Biochemist: How does a small helical binder grip a surface where acidic side chains surround a modest nonpolar patch? That is the problem posed by this Nudix hydrolase domain-containing protein from Streptomyces.

The target: MPQKTASSGRSYAAHYADVHLIVRQGDEILMGRRVESQRVFPGLFQVPAGLMEEDEPAALAAAREFAEETGATVDPADVRFVHLMHHVSTHAGDPRIAFFFEADRWHGTIGNPEPDKCEGWAWHKTAALPEPMPPYLAVAMQHIADGIPYSQYAWPSA

The starting minibinder, our initial template: GMKQRTAEEVFKEIMEAMDKLLKDPSPSNVFIVLQLYIIFKKVPGPSPEDISKVADKIEEIVEFLKNSDSPYAKYFLRRIEKLRR

Predicted complex (target, then binder):
Amino acid sequence: MPQKTASSGRSYAAHYADVHLIVRQGDEILMGRRVESQRVFPGLFQVPAGLMEEDEPAALAAAREFAEETGATVDPADVRFVHLMHHVSTHAGDPRIAFFFEADRWHGTIGNPEPDKCEGWAWHKTAALPEPMPPYLAVAMQHIADGIPYSQYAWPSA
Amino acid sequence: GMKQRTAEEVFKEIMEAMDKLLKDPSPSNVFIVLQLYIIFKKVPGPSPEDISKVADKIEEIVEFLKNSDSPYAKYFLRRIEKLRR
Repeated sequence: MPQKTASSGRSYAAHYADVHLIVRQGDEILMGRRVESQRVFPGLFQVPAGLMEEDEPAALAAAREFAEETGATVDPADVRFVHLMHHVSTHAGDPRIAFFFEADRWHGTIGNPEPDKCEGWAWHKTAALPEPMPPYLAVAMQHIADGIPYSQYAWPSA
Repeated sequence: GMKQRTAEEVFKEIMEAMDKLLKDPSPSNVFIVLQLYIIFKKVPGPSPEDISKVADKIEEIVEFLKNSDSPYAKYFLRRIEKLRR
């Protein structure tokens, strides 16, 4: 849970920030199924993603998560911003700022160095993305396809 | 499918990338070394000799980057300290 600053008696917005990297090869993107033992979204398809760490620019976090999760590397110059989703996480109820980036070039071989978290990475046609997928990710992917740079998702109704 | 690179392949790649960084500390060259180091720390079975060679070269890069005002250099230095523990 992010810390709040309350020195003035005010409550300021505190968010986790996470990053997603949509890796493209022609009309396909890289996705992997989360292992069933995962606490969050067990058995659902994901893109390389993770939480930003302290003092970490978002694009660098996306490249770092890609290296950690696939064992391949991406040049920061090839990481492009495509969408920001301001949402409430459905699994924890906390507010999040989710960055989405794209890359269509990388170096090395995409493997699966974290087999206790992911069943492996594979290429999927953008016209036939695999199911099931976390709902927020499916919504973000549609916005990205539609060229929409910003969305709000899962905020409670009044 | 997809498969991981071996410890020997990653070692060769990171040593080449580190040599390139020392000749040209561009943001791309700096960050690629960081990514390869993350990968090297996770790859199973590097020899103690290769671990020592990578560690020595990383120290050389740390000394080289200390005075850089590049945000990639500063990010590299912060991440390397955490990873070397």

Structural biologist: It has to cover that patch while accommodating charges that are costly to bury. All structures and binding outcomes here are computational estimates, and none has been measured.

Biochemist: What happens with binder mutations Q to M at position 4, I to Y at 38 and Y to W at 72?

Structural biologist: The design ranks far worse. In the template, Q4 skims the target's G111–P113 loop, I38 rests against target R64 and E68, and Y72 meets target L60. The variant has no reliable docking arrangement, so its contacts cannot tell us why.

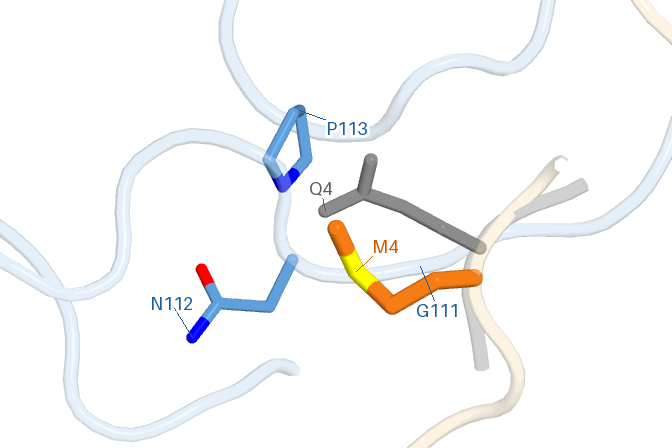
Q to M at position 4 near target G111, N112 and P113, with the old side chain gray, the new one orange and target residues blue. Dashes in these pictures mark polar contacts in a single prediction; the discussion ignores those that don't recur across predictions.

Biochemist: And F to V at position 31, with Y to D at 72?

Structural biologist: Binding is predicted to improve, and this becomes the template. V31, in helix 2, keeps the ring's contacts with target L60 and P76 but loses A63. D72, in helix 4, lets go of target L60, while binder R78 and R79 gain salt bridges to target D55 and E56. Less bulk may let the helices settle differently, though neither mutation is isolated.

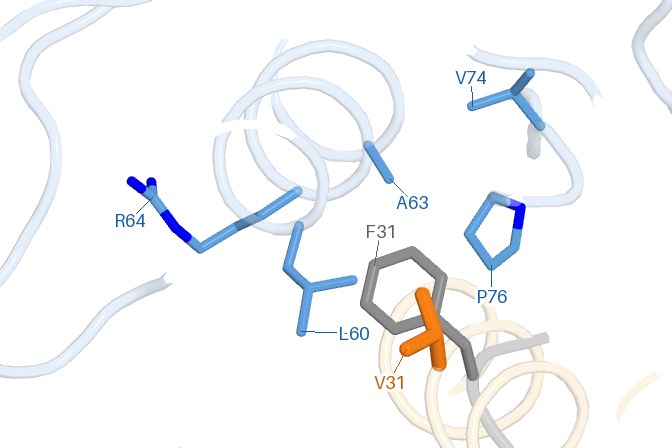
F to V at position 31, with target L60, A63, R64, V74 and P76.

Biochemist: What about I to V at position 38 and K to R at 82?

Structural biologist: That ranks worse. V38 still touches target E68, and R82 preserves the salt bridge to target E53. However, hydrogen bonds disappear from binder K42 to the target's E68 backbone and from binder Y75 to target E56, so the cost may be indirect.

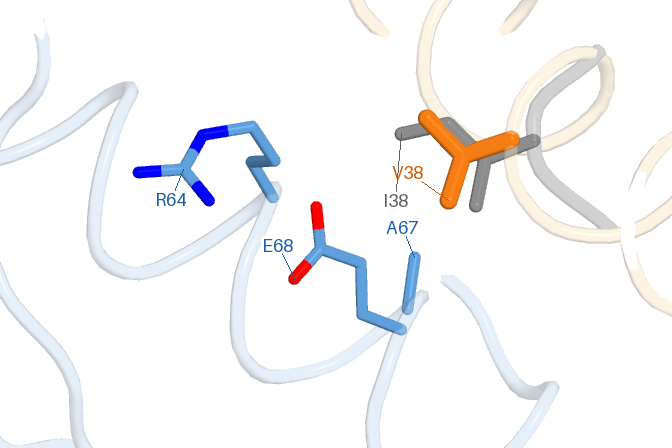
I to V at position 38, with target R64, A67 and E68.

Biochemist: Suppose I to V at position 38 comes with R to H at 78 and R to I at 79?

Structural biologist: The predicted impairment is large. V38 again retains target E68, but H78 only grazes target D55, and I79 lies against target E53 without pairing with it. Losing the arginines' salt bridges to target E53, D55 and E56 plausibly outweighs any relief of repulsion between binder R79 and target R64.

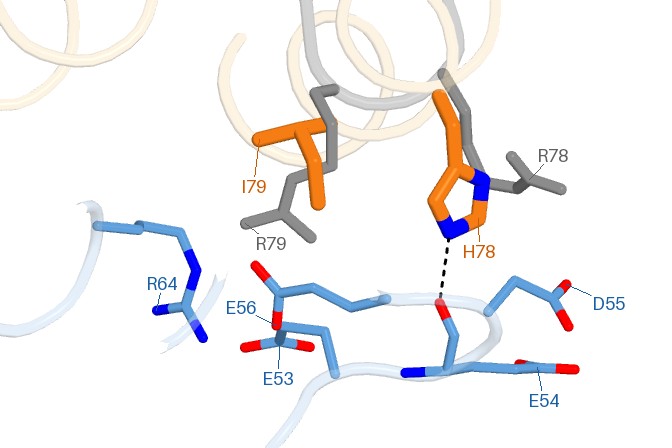
R to H at position 78 and R to I at 79, with target E53, E54, D55, E56 and R64.

Biochemist: What does G to M at position 1 do?

Structural biologist: The ranking is essentially unchanged, so the template stays. Methionine reaches target I110 where glycine had no stable partner, but a contact from a presumably flexible terminus may be worth little.

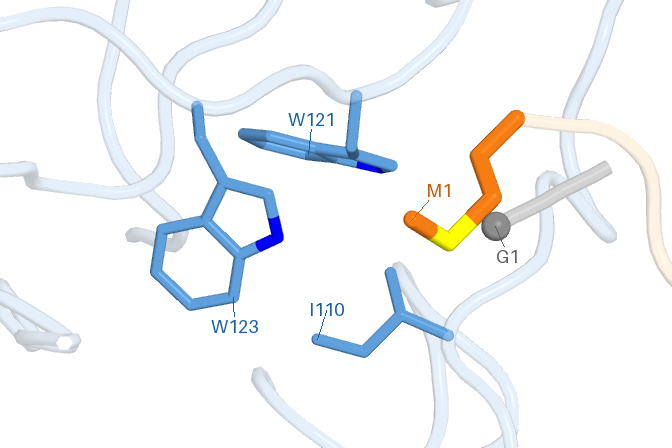
G to M at position 1, with the old binder overlaid on the new pose, near target I110, W121 and W123.

Biochemist: And G to M at position 1 together with V to F at 31 and I to M at 80?

Structural biologist: This combination is predicted to impair binding. M1 now meets target E119 and G120, F31 covers target L60 and P76 as valine does, and position 80 stays off the interface. Binder R78 loses its salt bridge to target D55. That fits a preference for valine at 31, although M80 could also contribute.

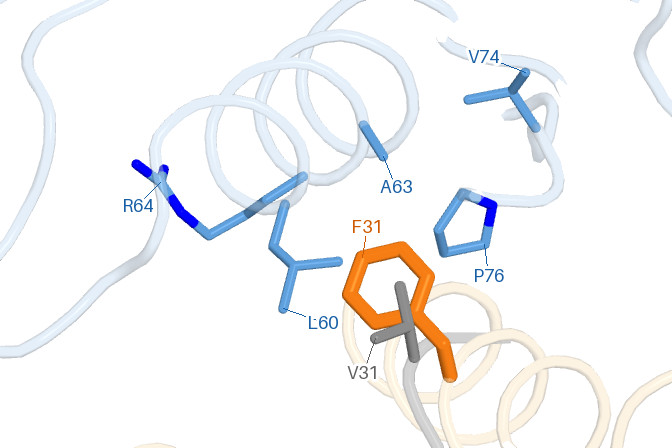
V to F at position 31, with target L60, A63, R64, V74 and P76.

Biochemist: How does M to L at position 2 fare?

Structural biologist: It ranks better and is carried forward. In the N-terminal loop, methionine brushes target I110, whereas leucine brushes target G111 and W121. Binder R79 even loses its bridge to target E56, so the contacts leave the gain unexplained.

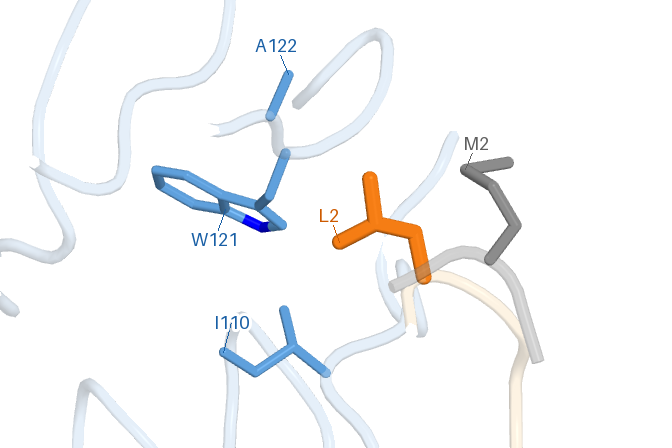
M to L at position 2, with target I110, W121 and A122.

Biochemist: What about I to Y at position 38 alone?

Structural biologist: The design ranks worse. In this template isoleucine spans target R64 and E68, while tyrosine keeps only E68. Despite gains elsewhere, neighboring binder I39 loses target A67 and A72, suggesting that the ring disturbs the seating of helix 2.

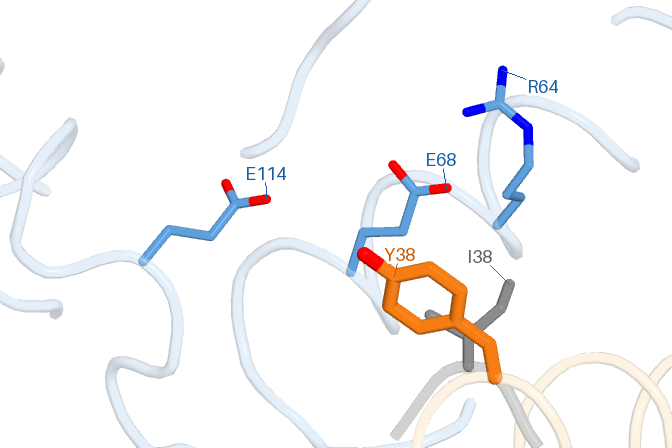
I to Y at position 38, with target R64, E68 and E114.

Biochemist: Take S to A at position 28 with K to N at 82.

Structural biologist: Predicted binding is greatly impaired. A28 touches target P76 but lacks the hydroxyl that hydrogen-bonds to target D75. Shorter, neutral N82 gives up the salt bridge to target E53. Either loss could matter.

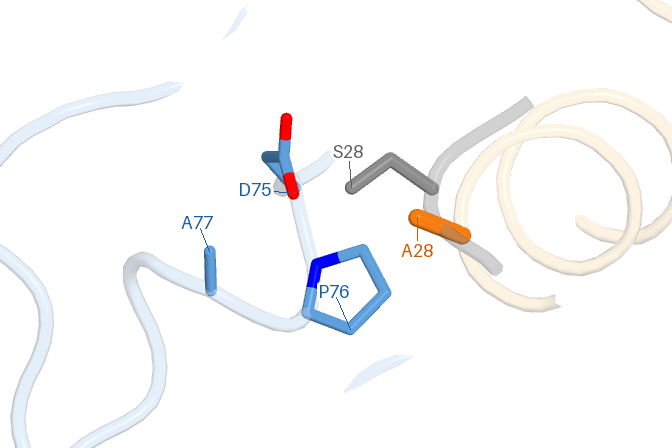
S to A at position 28, with target D75, P76 and A77.

Biochemist: And Q to K at position 35 with R to E at 79?

Structural biologist: The pair ranks far worse, and no dependable pose emerges. The template's Q35 nestles among target A63, A67 and T73 and hydrogen-bonds to the V74 backbone, while its R79 pairs with target E53. I infer that lysine could bury a charge and glutamate could repel the acidic loop.

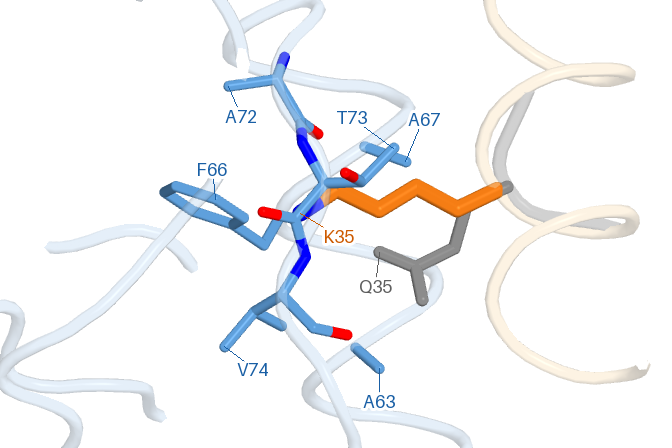
Q to K at position 35, with the variant overlaid on the earlier pose, near target A63, F66, A67, A72, T73 and V74.

Biochemist: What comes of R to Q at position 5, Y to F at 37 and P to K at 46?

Structural biologist: Together they are predicted to improve binding, and the template takes all three. Q5 stays against target G108 and T109 but drops arginine's hydrogen bond to the G71 backbone. Positions 37 and 46 have no lasting target contact before or after. Target E56 trades binder Y75 for a salt bridge with binder R79, which may help, but no single mutation can be credited.

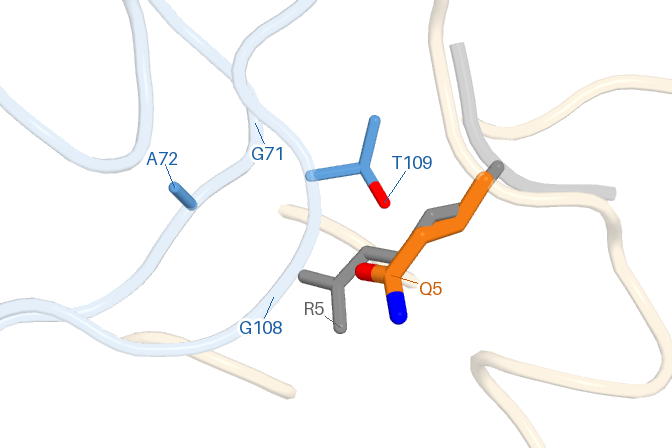
R to Q at position 5, with target G71, A72, G108 and T109.

Biochemist: How about K to W at position 82?

Structural biologist: It ranks far worse. The salt bridge to target E53 vanishes, and the indole finds no steady partner. As this mutation stands alone, it suggests that the charge pair matters, consistent with the design carrying N82.

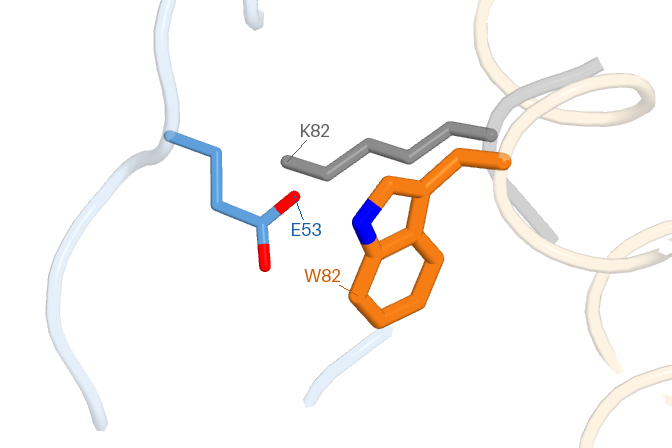
K to W at position 82, with target E53.

Biochemist: And K to L at position 3, Q to F at 5 and I to T at 32?

Structural biologist: A large impairment of binding is predicted. L3 exchanges faint contact with target T109–G111 for P113, F5 keeps target G108 but loses T109, and T32 loses a light touch on target T73–D75. Binder I39 also leaves target A72. These modest shifts do not identify a cause.

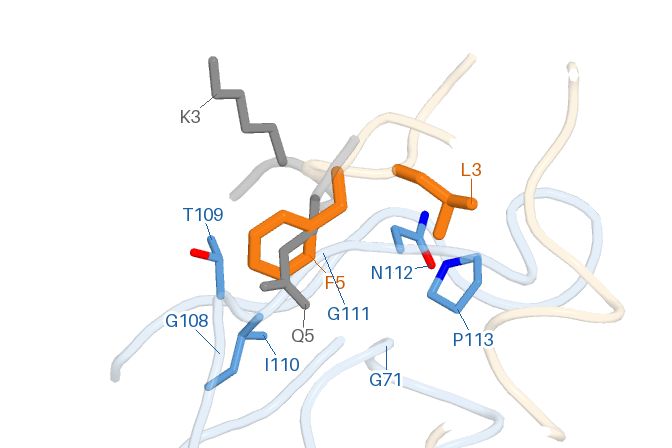
Q to F at position 5 and K to L at 3, with target G71 and G108 through P113.

Biochemist: What about I to Y at position 32 with K to L at 42?

Structural biologist: This ranks far below the template. Y32 makes fuller contact with target T73, and L42 lies against target E68 and P113. Yet leucine cannot replace lysine's hydrogen bond to the target's E68 backbone or its salt bridge to E114. Those losses are plausible causes, though binder V31 also slips off target L60.

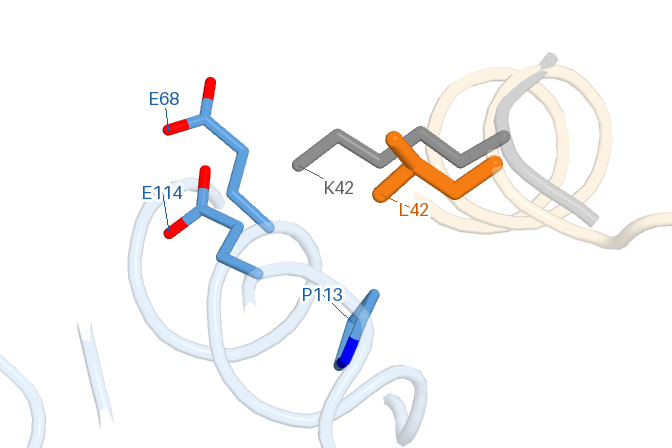
K to L at position 42, with target E68, P113 and E114.

Biochemist: And L to T at position 36?

Structural biologist: Binding is predicted to be impaired. Leucine sits against target T73, which the shorter, more polar threonine scarcely reaches, probably leaving that surface less covered.

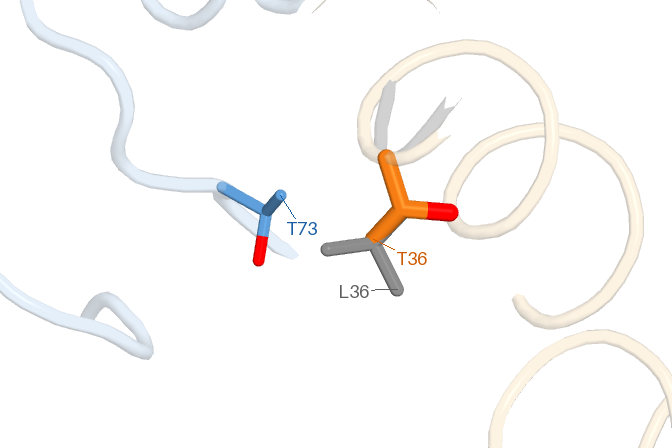
L to T at position 36, with target T73.

Biochemist: Which design is best overall?

Structural biologist: The template carrying L2, Q5, V31, F37, K46 and D72. It ranks far better than the start, with a confidently predicted interface.

Its sequence: GLKQQTAEEVFKEIMEAMDKLLKDPSPSNVVIVLQLFIIFKKVPGKSPEDISKVADKIEEIVEFLKNSDSPDAKYFLRRIEKLRR

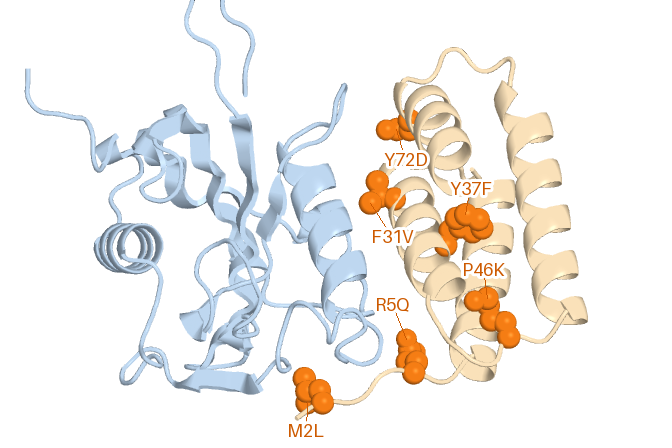
The final complex, with the target pale blue, the binder pale orange and side chains that differ from the start as orange spheres.

Biochemist: So what does this target want from a binder?

Structural biologist: The predictions favor a compact, aliphatic face on helix 2: V31 against target L60 and P76, L36 against T73, I38 against R64 and E68, and I39 against A67, G71 and A72. Binder Y75 adds aromatic cover over target P57 and L60, and L2 meets target I110.

They also favor neutral hydrogen-bond donors at binder 28 and 35, for target D75 and the V74 backbone. Long, positive side chains suit the acidic rim: binder K42 toward target E114, R78 near D55, R79 toward E53 and E56, and K82 toward E53.

The clearest things to avoid, from single mutations, are tyrosine at binder 38, threonine at 36 and tryptophan at 82. Combined mutations also argue, less directly, against trading the binder's salt bridges for nonpolar contact.